The target is a phytanoyl-CoA dioxygenase family protein from Bacteroidota.

Target sequence: MKDLIRLVGNEDYFLTKAIYFDKPKTSNWFVSYHQDLSISVNQKEDLPGYTKWTEKRGQIGVIPPVSILENIITLRIHLDDTTEKNGALKVIPTSHNSGILRKESISLTNEVICNVKRGSAMLMKPLTMHASGRSQGNSNRRVIHLEFSSEQLLPPLEWRERMPIFV

Starting minibinder sequence: MSDIYIIEIRRDDKGRLRVSIVSASPNRRKIKEFVIDPNNPEAQRFEDGLLLLRGINLPGLSKDEKERIISELRKLI

Folding the sequences together gives this model.
């Protein structure tokens, strides 16, 4: 984990979000191309550049300034084999470098299907344009999703969680 | 500058567990590779990663379920 975060980031990074999800094996779920734009914070506060506030089950979400999103690193640990048949992630490499993008502005020429074996991980940036296909198999798709940042938010905002990973 | 890496785990032709870091490109270019064996520092770094994962709060996942997942990941060695 630490060596992976050093590869893309640095030793100032800390964990800000952790999600376990288990998609049903009979899901017809399809997610069109998008970027991950929301972060989890401690409170709602009207601040410049922080928009689209949400509150669900006690968790407060917001879209931060793009520079905050550009700093985030995500790590997905796959607990089951993930192939095109059960909704493997599709990505547009290098799309993370162009800020917030509209779906109609993307080219699929360099699209990559990210097939991964059980126990493998994906290290990616939230601004990477990504999509997932529909699940067609009888296998579960269990994933641990971790998000990391090295940025401070504009006070009084704080990350909902801030767990150090480097000592 | 790559935005996506795939971390792959496989057994080599000598039965050793190999961890490869691969750029997610059409050509799947390998960036780095290391071998996990009991006397190798990489084996300790893998175990340290599992210990760190144990300490992470995963809402909706019981302690027993998390320990089973950690056991599943450890069995890949």

All structures and binding outcomes here are computed predictions, not measurements.

Problem: Each trial mutates the binder and is compared with the baseline, the best design so far. What does Ser2Glu + Asp48Arg + Leu58Phe do to the starting design?

Solution: Computed binding is about unchanged, so the baseline stays. In a binder loop, Phe58 keeps leucine's contacts with target Ala18, Ile19 and Ile144 and adds Tyr20 and Leu146, but binder Leu53 loses its contact with Ile144. Position 2 only grazes the target, and position 48 makes no lasting contact.

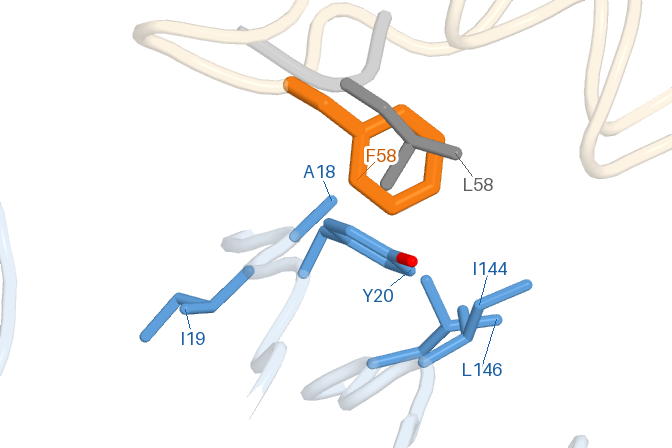
Leu58Phe beside target Ala18, Ile19, Tyr20, Ile144 and Leu146, with the old side chain gray, the new one orange and target residues blue. In every panel, a dashed line is a polar contact in that particular model; some don't hold up in repeat predictions, and the text doesn't count them.

Problem: How does Ile4Pro + Ile7Val + Pro26Lys + Gly49Trp fare?

Solution: It is predicted to stabilize the complex and becomes the baseline. Trp49, in the binder's first helix, reaches target Met1, Leu4 and Leu75, where glycine offered almost nothing. Pro4 adds target Met124 to Val91 and Thr128. Val7, on the first strand, keeps its backbone hydrogen bond to target Ala121 and gains Leu123, while Lys26 only brushes the surface. Added hydrophobic packing may explain the gain, but no mutation is isolated.

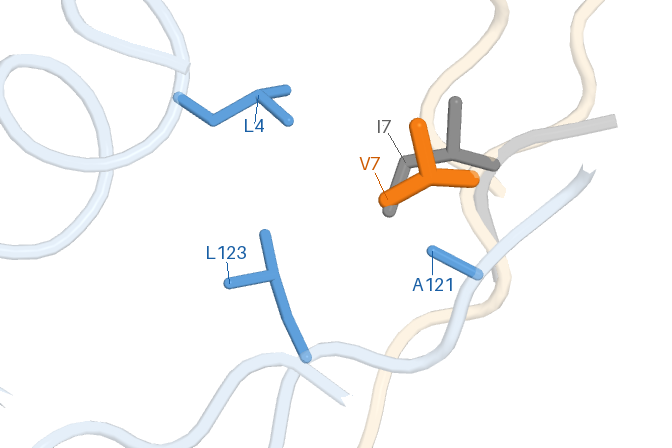
Ile7Val with target Leu4, Ala121 and Leu123.

Problem: What does Ser2Glu + Leu58Phe do on this baseline?

Solution: Computed binding goes up, and both mutations are kept. Leu58 touches only target Ala18 and Ile19 here; the larger ring also covers Tyr20, Ile144 and Leu146, plausibly filling a hydrophobic patch. Glu2 gives up a backbone hydrogen bond to target His96. The earlier trial with this pair differed in both background and Asp48Arg, so the benefit seems to depend on context.

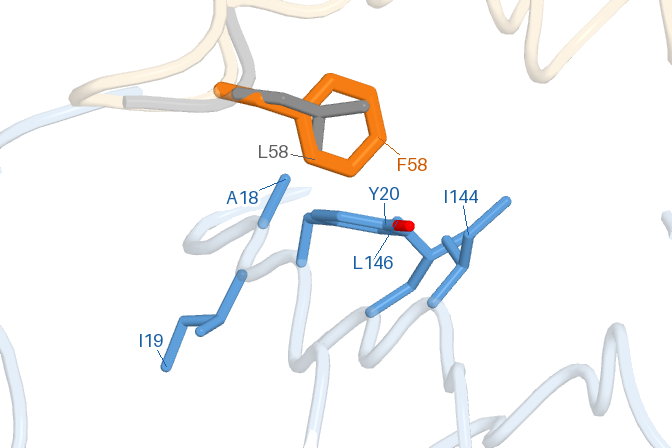
Leu58Phe against target Ala18, Ile19, Tyr20, Ile144 and Leu146.

Problem: What follows from Ile6Trp + Pro59Asn?

Solution: The pair is predicted to be severely damaging and is discarded. Ile6, on the first strand, rests against target Cys114 and Met122, and loop residue Pro59 against target Gln59. The mutant cannot be placed reliably, so the cause is uncertain: tryptophan may crowd the strand, or losing proline may loosen the loop.

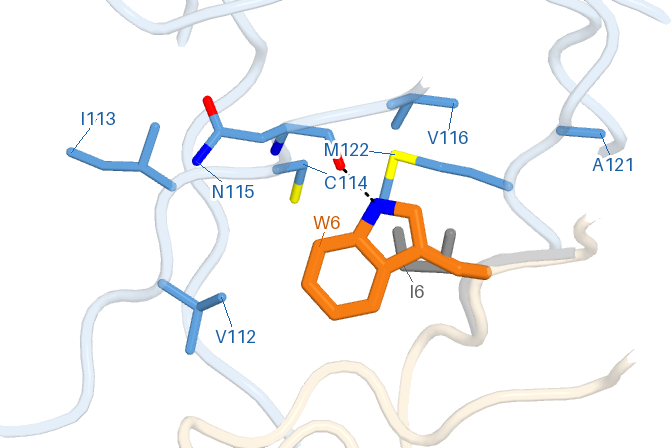
Ile6Trp near target residues Val112 to Val116, Ala121 and Met122.

Problem: How does the complex respond to Trp49Ser + Ile56Val?

Solution: Both are predicted to be tolerated, without displacing the baseline. Ser49 still meets target Met1 but loses Ile77, and loop residue Val56 keeps isoleucine's contacts with target Leu15 and Met163. Tryptophan therefore appears dispensable in this background.

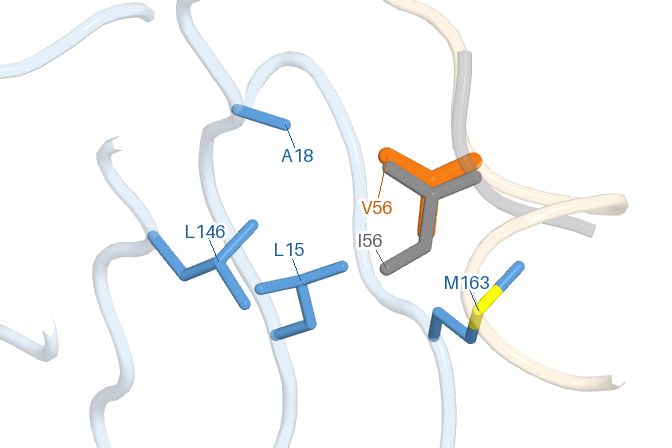
Ile56Val with target Leu15, Ala18, Leu146 and Met163.

Problem: What is the effect of Val7Leu + Lys26Leu + Phe58Leu?

Solution: Computed binding falls sharply, and the baseline stands. Leu58 retains only target Ala18 from the ring's broad patch. Leu26 loses lysine's hydrogen bond to the backbone of target Thr109 and its contact with Asn110. Leu7 stays paired with the target strand but loses target Leu123. Any of these losses could contribute.

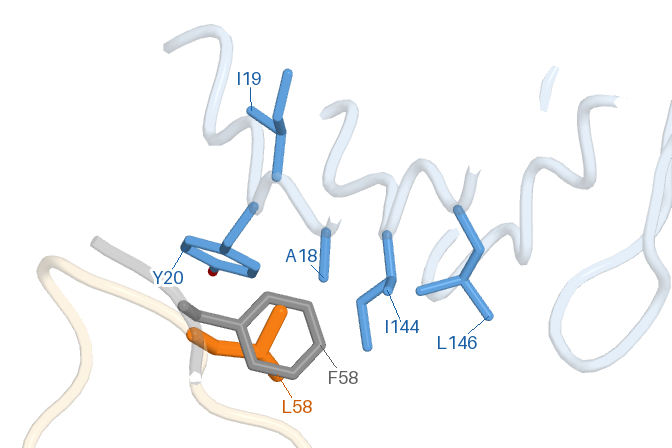
Phe58Leu beside target Ala18, Ile19, Tyr20, Ile144 and Leu146.

Problem: What happens with Met1Tyr + Val7Thr + Glu8Arg + Phe58Arg?

Solution: The set is predicted to destabilize the complex greatly and is dropped. No dependable binding arrangement emerges. Binder Met1 and Glu8 were marginal contacts, whereas Val7 and Phe58 lay on largely hydrophobic surfaces. Putting a hydroxyl and a charge there is a plausible, unproven cause.

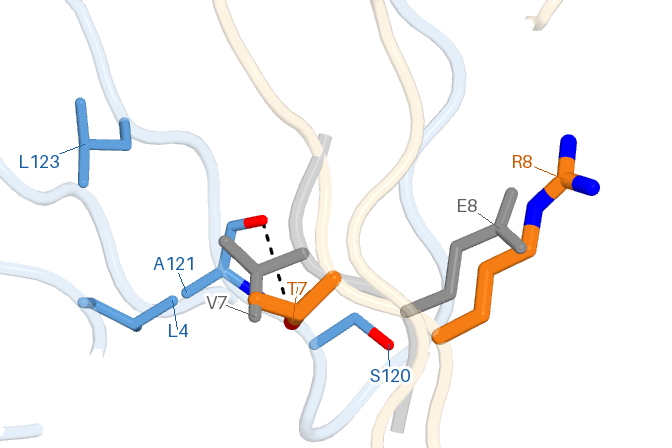
Val7Thr + Glu8Arg near target Leu4, Ser120, Ala121 and Leu123.

Problem: Where does Val7Ile + Leu76Asn leave the design?

Solution: Computed binding holds about steady, so the baseline remains. Ile7, beta-branched like valine, preserves the packing against target Leu4, Ala121 and Leu123. In the second helix, Asn76 keeps target Arg118 but loses Leu79 and Gly119, suggesting that those contacts matter little.

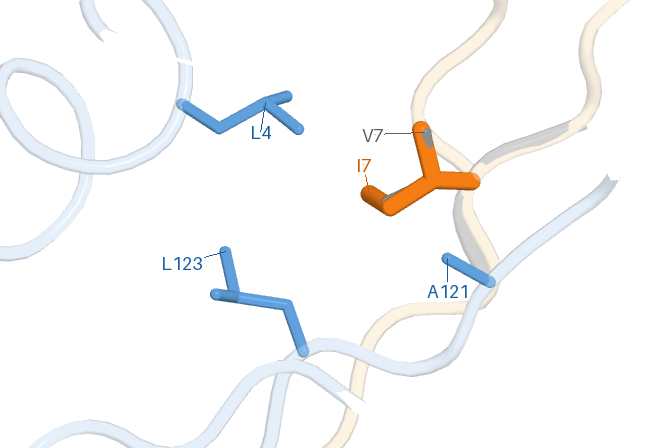
Val7Ile with target Leu4, Ala121 and Leu123.

Problem: What does Leu52Ser + Gly55Asp bring?

Solution: This first-helix pair is predicted to be advantageous and is carried forward. Ser52 keeps target Met163 while giving up Met1 and Ile165, and Asp55 merely skims target Glu161. Binder Trp49 trades target Ile77 for Phe148. The smaller serine may let the tryptophan settle differently, but the contacts do not clearly explain the gain.

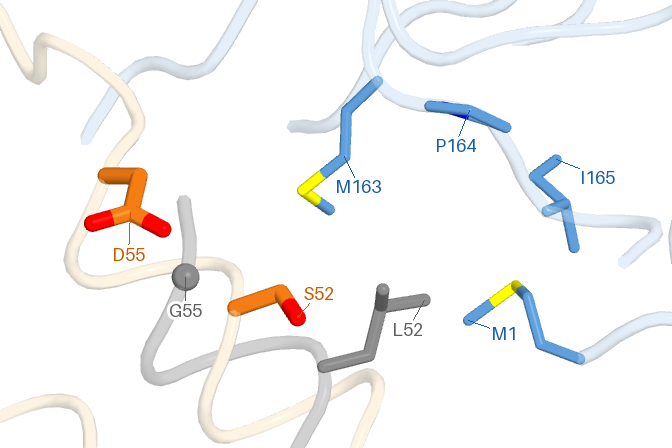
Leu52Ser + Gly55Asp near target Met1, Met163, Pro164 and Ile165.

Problem: How does Glu8Arg + Ile21Leu + Phe46Met compare?

Solution: Computed binding goes down, and none is kept. On the second strand, Leu21 only grazes target Leu7, against which isoleucine packed. Met46, in the first helix, loses phenylalanine's contact with target Met1, and position 8 stays peripheral. Both hydrophobic swaps seem to fit less closely; the salt bridge from binder Glu72 to target Arg118 also disappears.

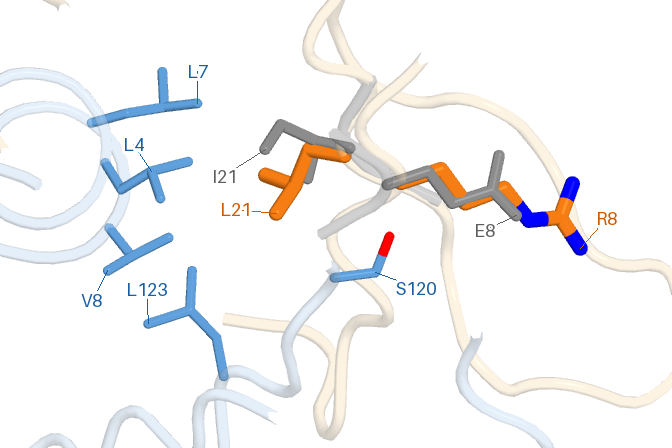
Ile21Leu + Glu8Arg with target Leu4, Leu7, Val8, Ser120 and Leu123.

Problem: What comes of Leu61Ala + Leu73Thr?

Solution: A large destabilization is predicted, leaving the baseline in place. Loop residue Ala61 no longer reaches target Tyr20. Thr73, in the second helix, loses leucine's packing on target Ile77 and Ile144, and binder Phe58 loses Ile144 too. The shorter side chains probably leave this hydrophobic patch underfilled.

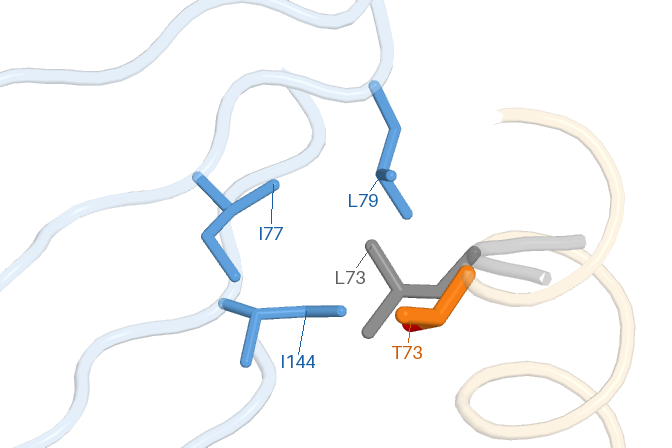
Leu73Thr beside target Ile77, Leu79 and Ile144.

Problem: What does Asp3Gly + Asn40Asp + Asp48Arg change?

Solution: Computed binding rises, making this the new baseline. Gly3 sheds aspartate's hydrogen bonds to target Thr94, Lys125 and Thr128, while binder Glu2 gains a backbone hydrogen bond to target His96 and Pro4 gains target Thr128. Positions 40 and 48 have no stable target contact before or after. Glycine may let the N-terminal loop seat better, though the other mutations could act indirectly.

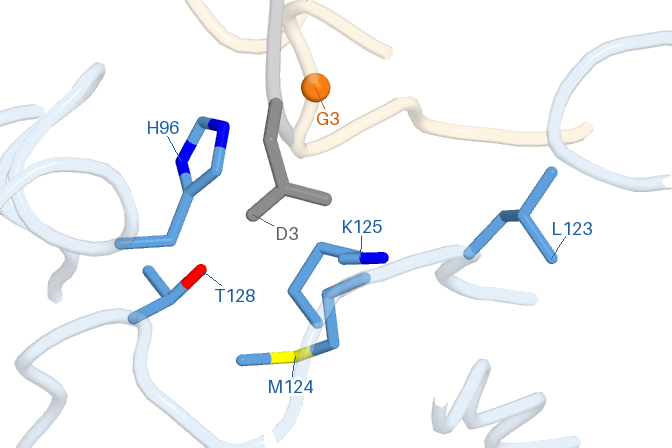
Asp3Gly near target His96, Leu123, Met124, Lys125 and Thr128.

Problem: What is the result of Lys26Glu + Trp49Val?

Solution: The pair is predicted to be highly damaging and is set aside. Glu26 loses target Thr109 and Asn110. Trp49 by now spans target Met1, Leu146, Phe148, Met163 and Ile165 and hydrogen bonds to the Pro164 backbone; valine keeps only Met1. Since serine was tolerated earlier, either tryptophan matters more in this background or the charge reversal at 26 bears much of the cost.

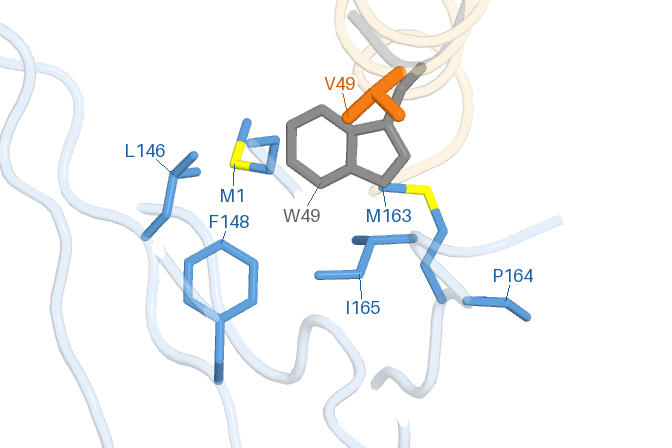
Trp49Val with target Met1, Leu146, Phe148, Met163, Pro164 and Ile165.

Problem: How does Pro4Arg + Leu53Phe perform?

Solution: Computed binding drops steeply, so the baseline is retained. Arg4 trades target Thr128 for Cys114 and brings a charge next to Val91 and Met124. Phe53, in the first helix, contacts target Ile144 instead of Met163. Binder Glu2, Ile6 and Lys26 each lose an interaction, suggesting a shifted fit.

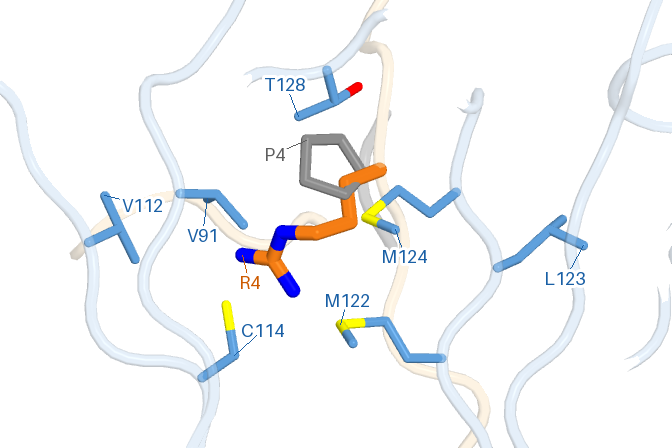
Pro4Arg among target Val91, Val112, Cys114, Met122, Leu123, Met124 and Thr128.

Problem: What does Gly3Gln + Pro4Leu do?

Solution: It is predicted to destabilize the complex and is not adopted. Gln3 adds hydrogen bonds to target Ile92, Thr94, Ser95 and Lys125, and Leu4 exchanges target Thr128 for Met122. Yet binder Glu2, Ile6 and Lys26 lose the same interactions as in the previous trial. Both trials remove Pro4, whose rigidity may help position this segment.

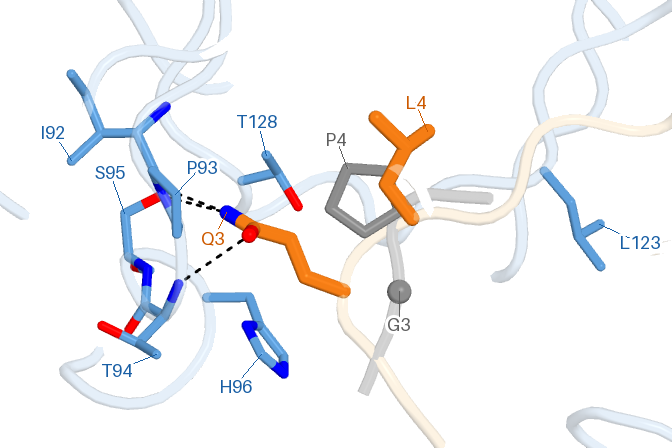
Gly3Gln + Pro4Leu near target Ile92 to His96, Leu123 and Thr128.

The best design is the baseline reached with Asp3Gly + Asn40Asp + Asp48Arg. It also carries Ser2Glu, Ile4Pro, Ile7Val, Pro26Lys, Gly49Trp, Leu52Ser, Gly55Asp and Leu58Phe. Its computed binding is far above the starting design's, with a confidently modelled interface.

Final sequence: MEGPYIVEIRRDDKGRLRVSIVSASKNRRKIKEFVIDPNDPEAQRFERWLLSLRDINFPGLSKDEKERIISELRKLI

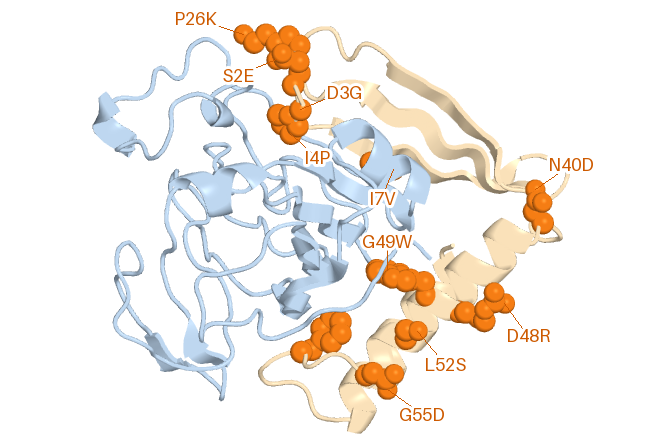
The whole final complex, with the target pale blue, the binder pale orange and side chains that differ from the start as orange spheres.

The predictions favor a binder whose first strand pairs with target Ala121 and Leu123 through binder Val7 and Tyr5, with valine or isoleucine at 7 and isoleucine at 6, preceded by a compact Gly3 and Pro4. They also favor hydrophobic coverage: binder Phe58 at target Ala18 and Ile19, Leu61 at Tyr20, Leu73 at Ile77 and Ile144, and, alongside a small Ser52, Trp49 at Phe148 and its neighbors. Binder Lys26 supplies a hydrogen bond to target Thr109, while position 76 accepts a polar residue.

Although mutations were always tested in groups, the predictions argue against charge at binder positions 4 and 58, bulky rings at 6 and 53, shortening both 61 and 73, and swapping Lys26 for leucine or glutamate. Extra hydrogen bonds at position 3 are no guarantee of better computed binding.